The surface covered by the binder is a long, mostly helical face of a WXG100 family type VII secretion target from an Anaerolineae bacterium. Leucine, phenylalanine and methionine side chains run along it, bordered by polar and charged residues, and the binder, an 84-residue minibinder, lays two helices against it.

Target sequence: MSYEEIKLDYGKAEAMIQSFNAGKQQLEQTNSQMKKIADQLQSGALLGKGGQAFTEAITGSLVPSIDKLTEKFEELAGDVQAAINYMQQADRRAKSKF

Starting binder sequence: DEDPEELVEEISEQFSGLVPEVQEALKDMAAFAEEYGDEIDPELLEKIEQNIEKTGKQLKAFGDDIDDLKSFLADVAFAAALAR

All structures and effects on binding described here are computed, not measured. Each design edits the baseline, the best binder so far, and is compared with it.

The first design carries Ala80→Ile, and the predicted outcome is a gain of affinity. Ala80, late in the binder's second helix, rests against the target's Tyr86, whereas the isoleucine finds no steady partner. Distant contacts shift in both directions, so the interface offers no clear explanation. Ile80 enters the baseline.

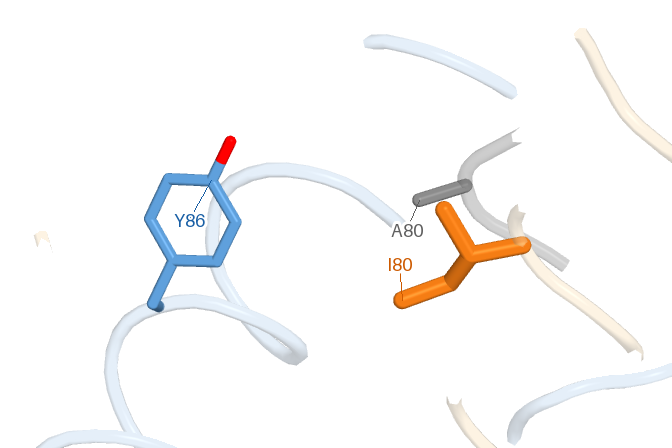
Ala80→Ile beside the target's Tyr86, with the old side chain in gray, the new one in orange and target residues in blue. The close-ups each come from a single predicted structure, whose polar contacts are dashed; a bond that most other predictions lack is treated as absent in the text.

The combination of Glu39→Val, Phe62→Asp and Arg84→Leu seems, in the model, to hurt binding severely, and no reliable complex emerges. In the baseline, Glu39 hydrogen-bonds to the backbone of the target's Gly50, Arg84 has no stable contact, and Phe62 lies among the target's Gly23, Leu27, Leu69 and Phe73. Burying a carboxylate in that nonpolar patch is a plausible cause, although no edit is tested alone. All three are discarded.

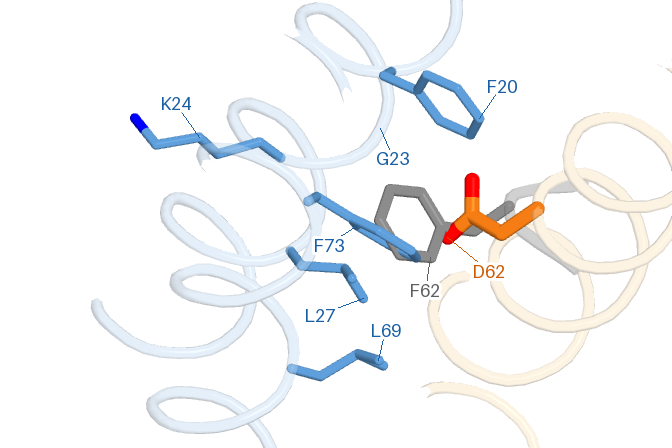
Phe62→Asp, with the target's Phe20, Gly23, Leu27, Leu69 and Phe73.

Should the binder carry Ala33→Trp, its affinity is expected to fall sharply. Ala33, in the first helix, sits against the target's Phe54, and with tryptophan the model cannot place the binder with confidence. The space probably accommodates a methyl group but not an indole ring, and the alanine stays.

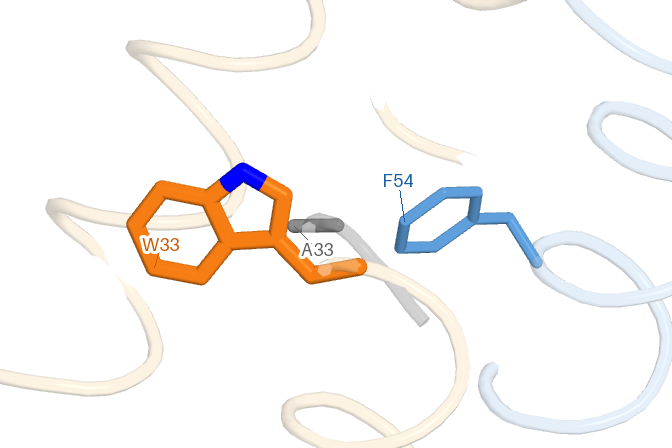
Ala33→Trp, with the target's Phe54.

According to the model, binding after Asn51→Ile moves upward. The asparagine, in the second helix, touches the target's Thr30 and Met34; the isoleucine lies against Gln33 and Met34. A hydrocarbon side chain presumably suits the methionine better than an amide, which must shed water to be buried. The edit is carried forward.

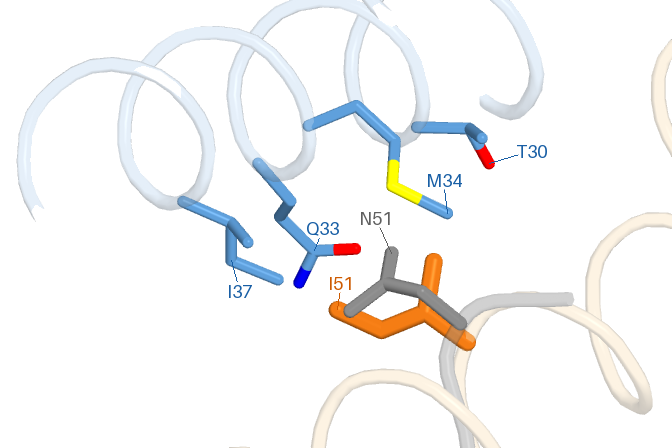
Asn51→Ile, with the target's Thr30, Gln33, Met34 and Ile37.

For Ile51→Val, the prediction is a loss of affinity. Valine reaches the same target residues, Gln33 and Met34, but with one carbon fewer it may fill the space less completely. Nonpolar character alone appears insufficient here, and the baseline keeps isoleucine.

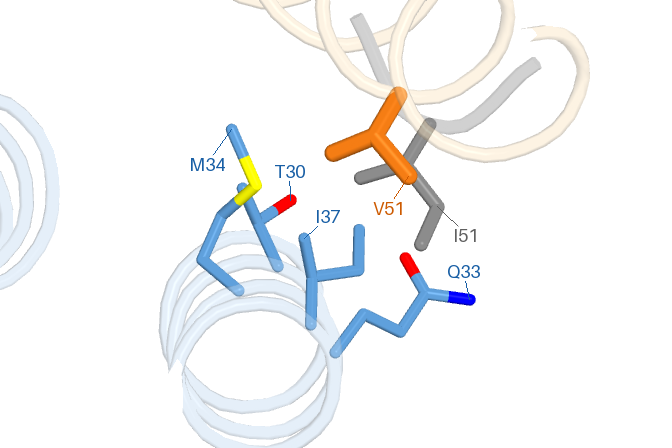
Ile51→Val, with the target's Thr30, Gln33, Met34 and Ile37.

Ile11→Arg appears to help predicted binding. Ile11, early in the first helix, touches only the target's Leu76. Arginine preserves that contact and forms salt bridges with the target's Glu75 and Asp79, although it also approaches the like-charged Lys72. Engaging this acidic border likely outweighs the repulsion, and Arg11 joins the baseline.

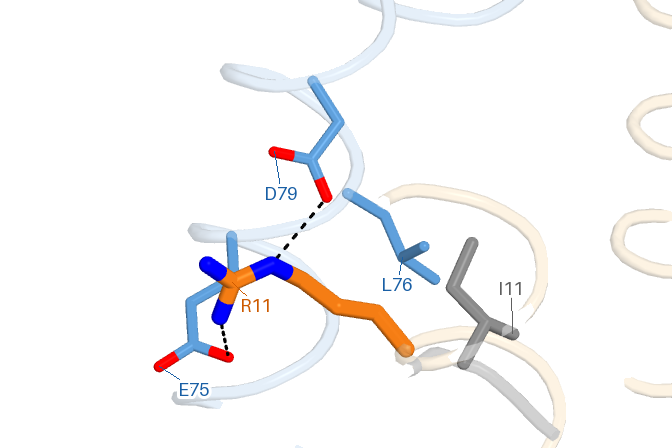
Ile11→Arg, with the target's Glu75, Leu76 and Asp79.

With Gly17→Glu, Met29→Val and Lys54→Arg together, affinity is expected to rise. Binder positions 17 and 54 have no steady target contact before or after. At position 29, valine retains the target's Ala57 and Ile58 and exchanges Phe54 for Leu62, while the binder's Val19 and Val22 gain contact with the target's Leu69. The first helix may seat more closely, and replacing glycine may stabilize it, but the contributions cannot be separated. All three edits are retained.

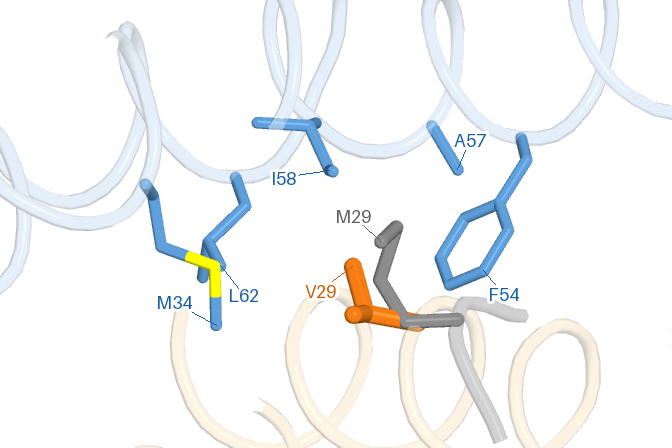
Met29→Val, with the target's Met34, Phe54, Ala57, Ile58 and Leu62.

After Leu7→Tyr, modelled binding moves neither up nor down appreciably. Both side chains lie against the target's Asp79, and tyrosine adds a hydrogen bond to it, while the binder's Arg11 loses its packing there. The two may simply compete for one partner. The baseline is unchanged.

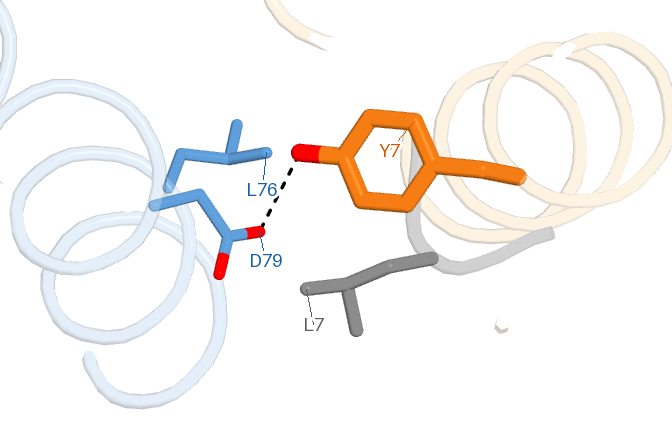
Leu7→Tyr, with the target's Leu76 and Asp79.

The predicted result of Asp65→Thr is essentially no change in affinity. Asp65, in the second helix, hydrogen-bonds to the target's Ser19, whereas threonine makes no lasting contact. The bond seems to contribute little, and the edit is not adopted.

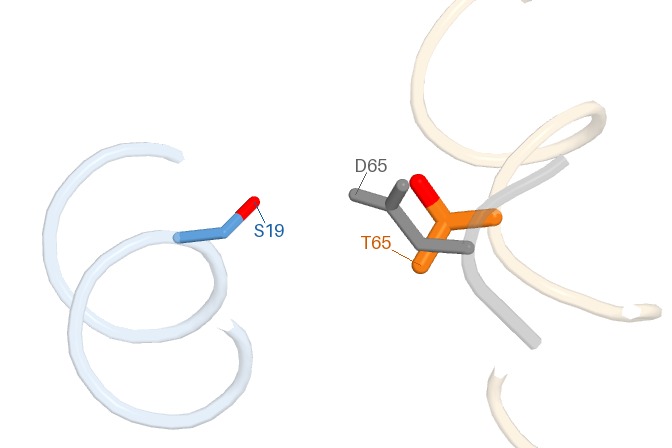
Asp65→Thr, with the target's Ser19.

Asp65→Ser seems binding-neutral in the model. Serine also gives up the bond to the target's Ser19. Together, the two replacements suggest that water satisfies this hydroxyl about as well as the binder does. Asp65 remains.

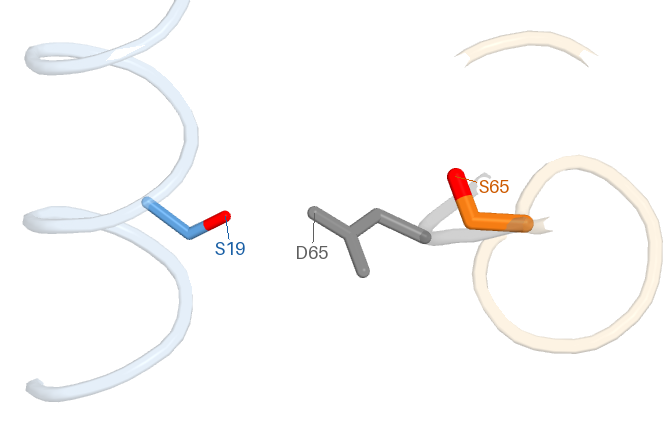
Asp65→Ser, with the target's Ser19.

Should the binder carry Arg11→His, its affinity is predicted to hold roughly steady. Histidine loses both salt bridges and the packing on the target's Glu75 and Leu76, but hydrogen-bonds to Asp79 and avoids the repulsion from Lys72. What arginine and histidine share, and isoleucine lacks, is a polar interaction with Asp79, which may matter more than a full charge. The baseline retains arginine.

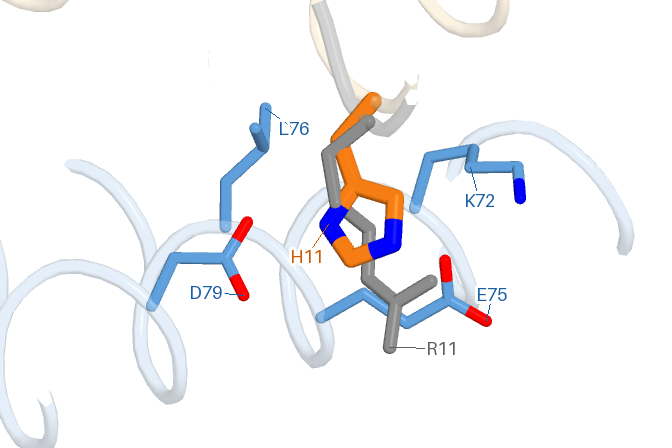
Arg11→His, with the target's Lys72, Glu75, Leu76 and Asp79.

Computed binding after Ser71→Tyr moves upward. Neither side chain touches the target consistently, so no direct contact accounts for the gain. Further along the second helix, Gln58 acquires a hydrogen bond to the backbone of the target's Gly23, and Phe62 shifts from the target's Gly23 and Leu27 toward Phe20. The effect may therefore be indirect, and Tyr71 is carried forward.

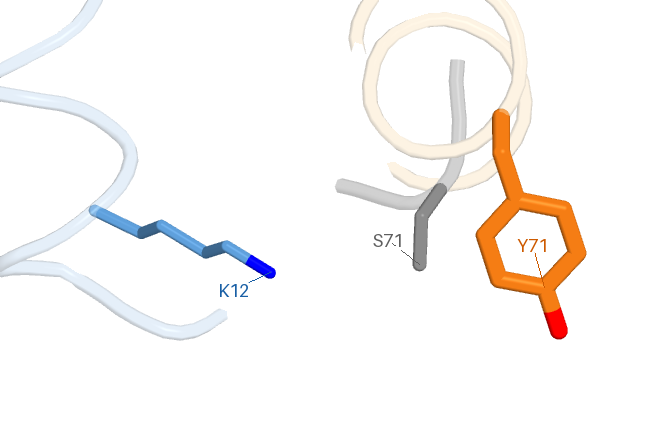
Ser71→Tyr, with the target's Lys12.

For Lys47→Trp, Ile51→Ser and Gln58→Asn combined, the predicted outcome is a loss of affinity. Lys47 only grazes the target's Ile37, while tryptophan spreads over Gln33, Lys36 and Ile37. Ser51 trades packing on the target's Thr30, Gln33 and Met34 for a hydrogen bond to Gln33. Asn58 bonds to the target's Gln26, but no longer reaches Gly23 or Leu27. Lost packing at position 51 would fit the earlier valine and asparagine results, though this design does not isolate it. None of the edits is kept.

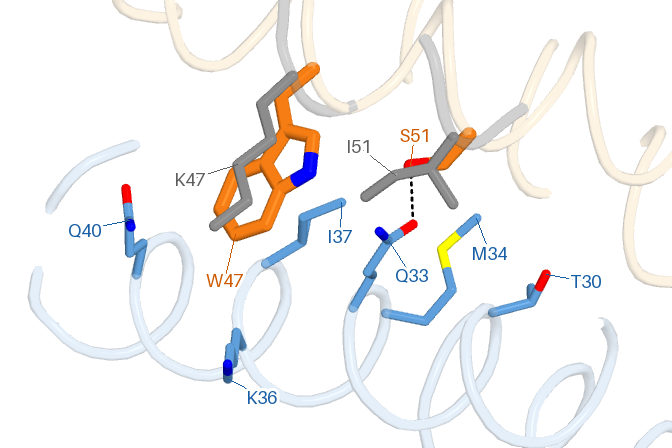
Ile51→Ser and Lys47→Trp, with the target's Thr30, Gln33, Met34, Lys36, Ile37 and Gln40.

Gln14→Glu appears to hurt modelled binding. The glutamine, in the first helix, hydrogen-bonds to the target's Lys72. Glutamate forms a salt bridge with that lysine but also sits near the target's Glu75, and the binder's Arg11 loses its packing on the target's Lys72 and Leu76. A neutral amide probably suits this mixture of charges better, and Gln14 stays.

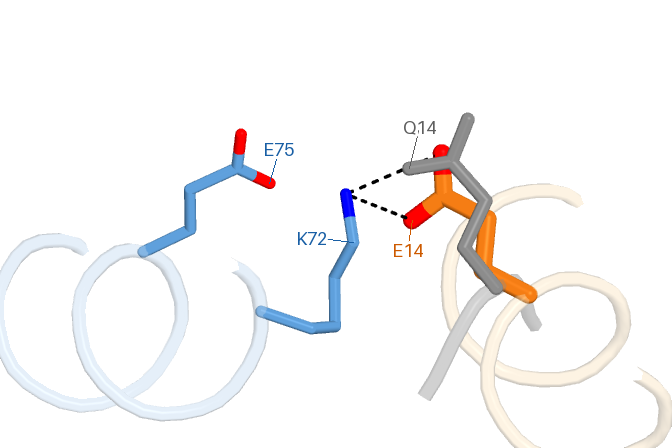
Gln14→Glu, with the target's Lys72 and Glu75.

If the binder carries Val19→Ala, Leu69→Ala and Ala79→Glu, its affinity is expected to fall. Position 19 loses its hold on the target's Leu69. The binder's own residue 69 exchanges a marginal contact with the target's Met16 for packing on Phe20. Position 79 leaves the target's Met87 and merely brushes Met1 and Ile6. Two nonpolar contacts thus disappear, either of which could contribute, and the baseline stands.

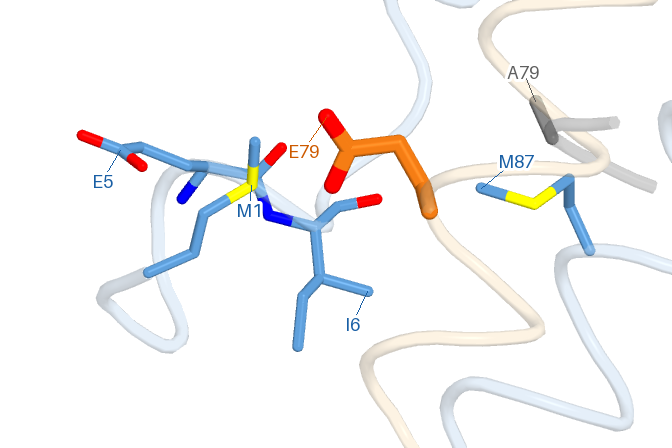
Ala79→Glu, with the old binder superimposed on the new pose and the target's Met1, Glu5, Ile6 and Met87 drawn.

With Val19→Ala alone, predicted binding moves steeply downward. The contact with the target's Leu69 again vanishes, and the binder's neighbouring Phe15 loses the target's Lys72 and Leu76. Valine likely both covers the leucine and supports the phenylalanine. The milder loss in the preceding design suggests that its other edits partly compensate, though the contacts do not show how. Val19 is retained.

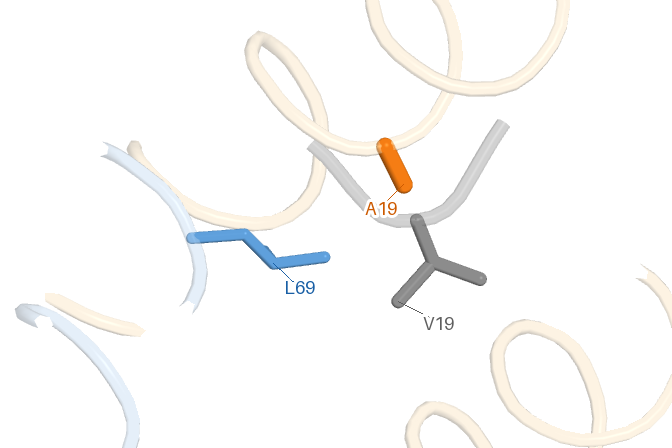
Val19→Ala, with the target's Leu69.

The best design overall is the baseline established by Ser71→Tyr, which also carries Ile11→Arg, Gly17→Glu, Met29→Val, Asn51→Ile, Lys54→Arg and Ala80→Ile. It is predicted to bind far better than the starting binder, through a confidently modelled interface. In this complex, Ile80 does rest on the target's Ala83 and Tyr86, and Arg54 hydrogen-bonds to the target's Thr30 and Gln33.

Final binder sequence: DEDPEELVEERSEQFSELVPEVQEALKDVAAFAEEYGDEIDPELLEKIEQIIERTGKQLKAFGDDIDDLKYFLADVAFAIALAR

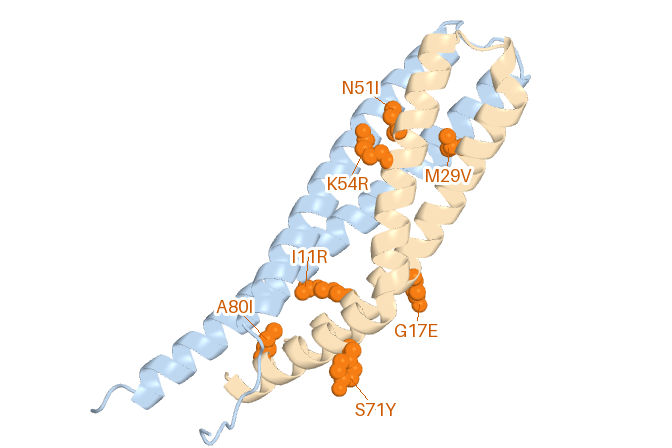
The final complex, with the target in pale blue, the binder in pale orange and side chains that differ from the start as orange spheres.

Taken together, the predictions favor a binder that covers the target's nonpolar stripe with side chains of closely matched size. These are Val19 against the target's Leu69, supported by the binder's Phe15; a small residue at position 33 against the target's Phe54; and isoleucine at position 51 over the target's Met34. The binder's Phe62, on the target's Phe20 and Phe73, also appears worth preserving, although that evidence comes from a combined edit. At the charged border, the predictions favor arginine or histidine at position 11 for the target's Asp79, and neutral glutamine at position 14 for its Lys72. Ile80 and Tyr71 help for less evident reasons, while positions 7 and 65 tolerate the replacements tried. The changes to avoid are shrinking residues 19 or 51, placing tryptophan at 33, and introducing an acid at 14 or, probably, at 62.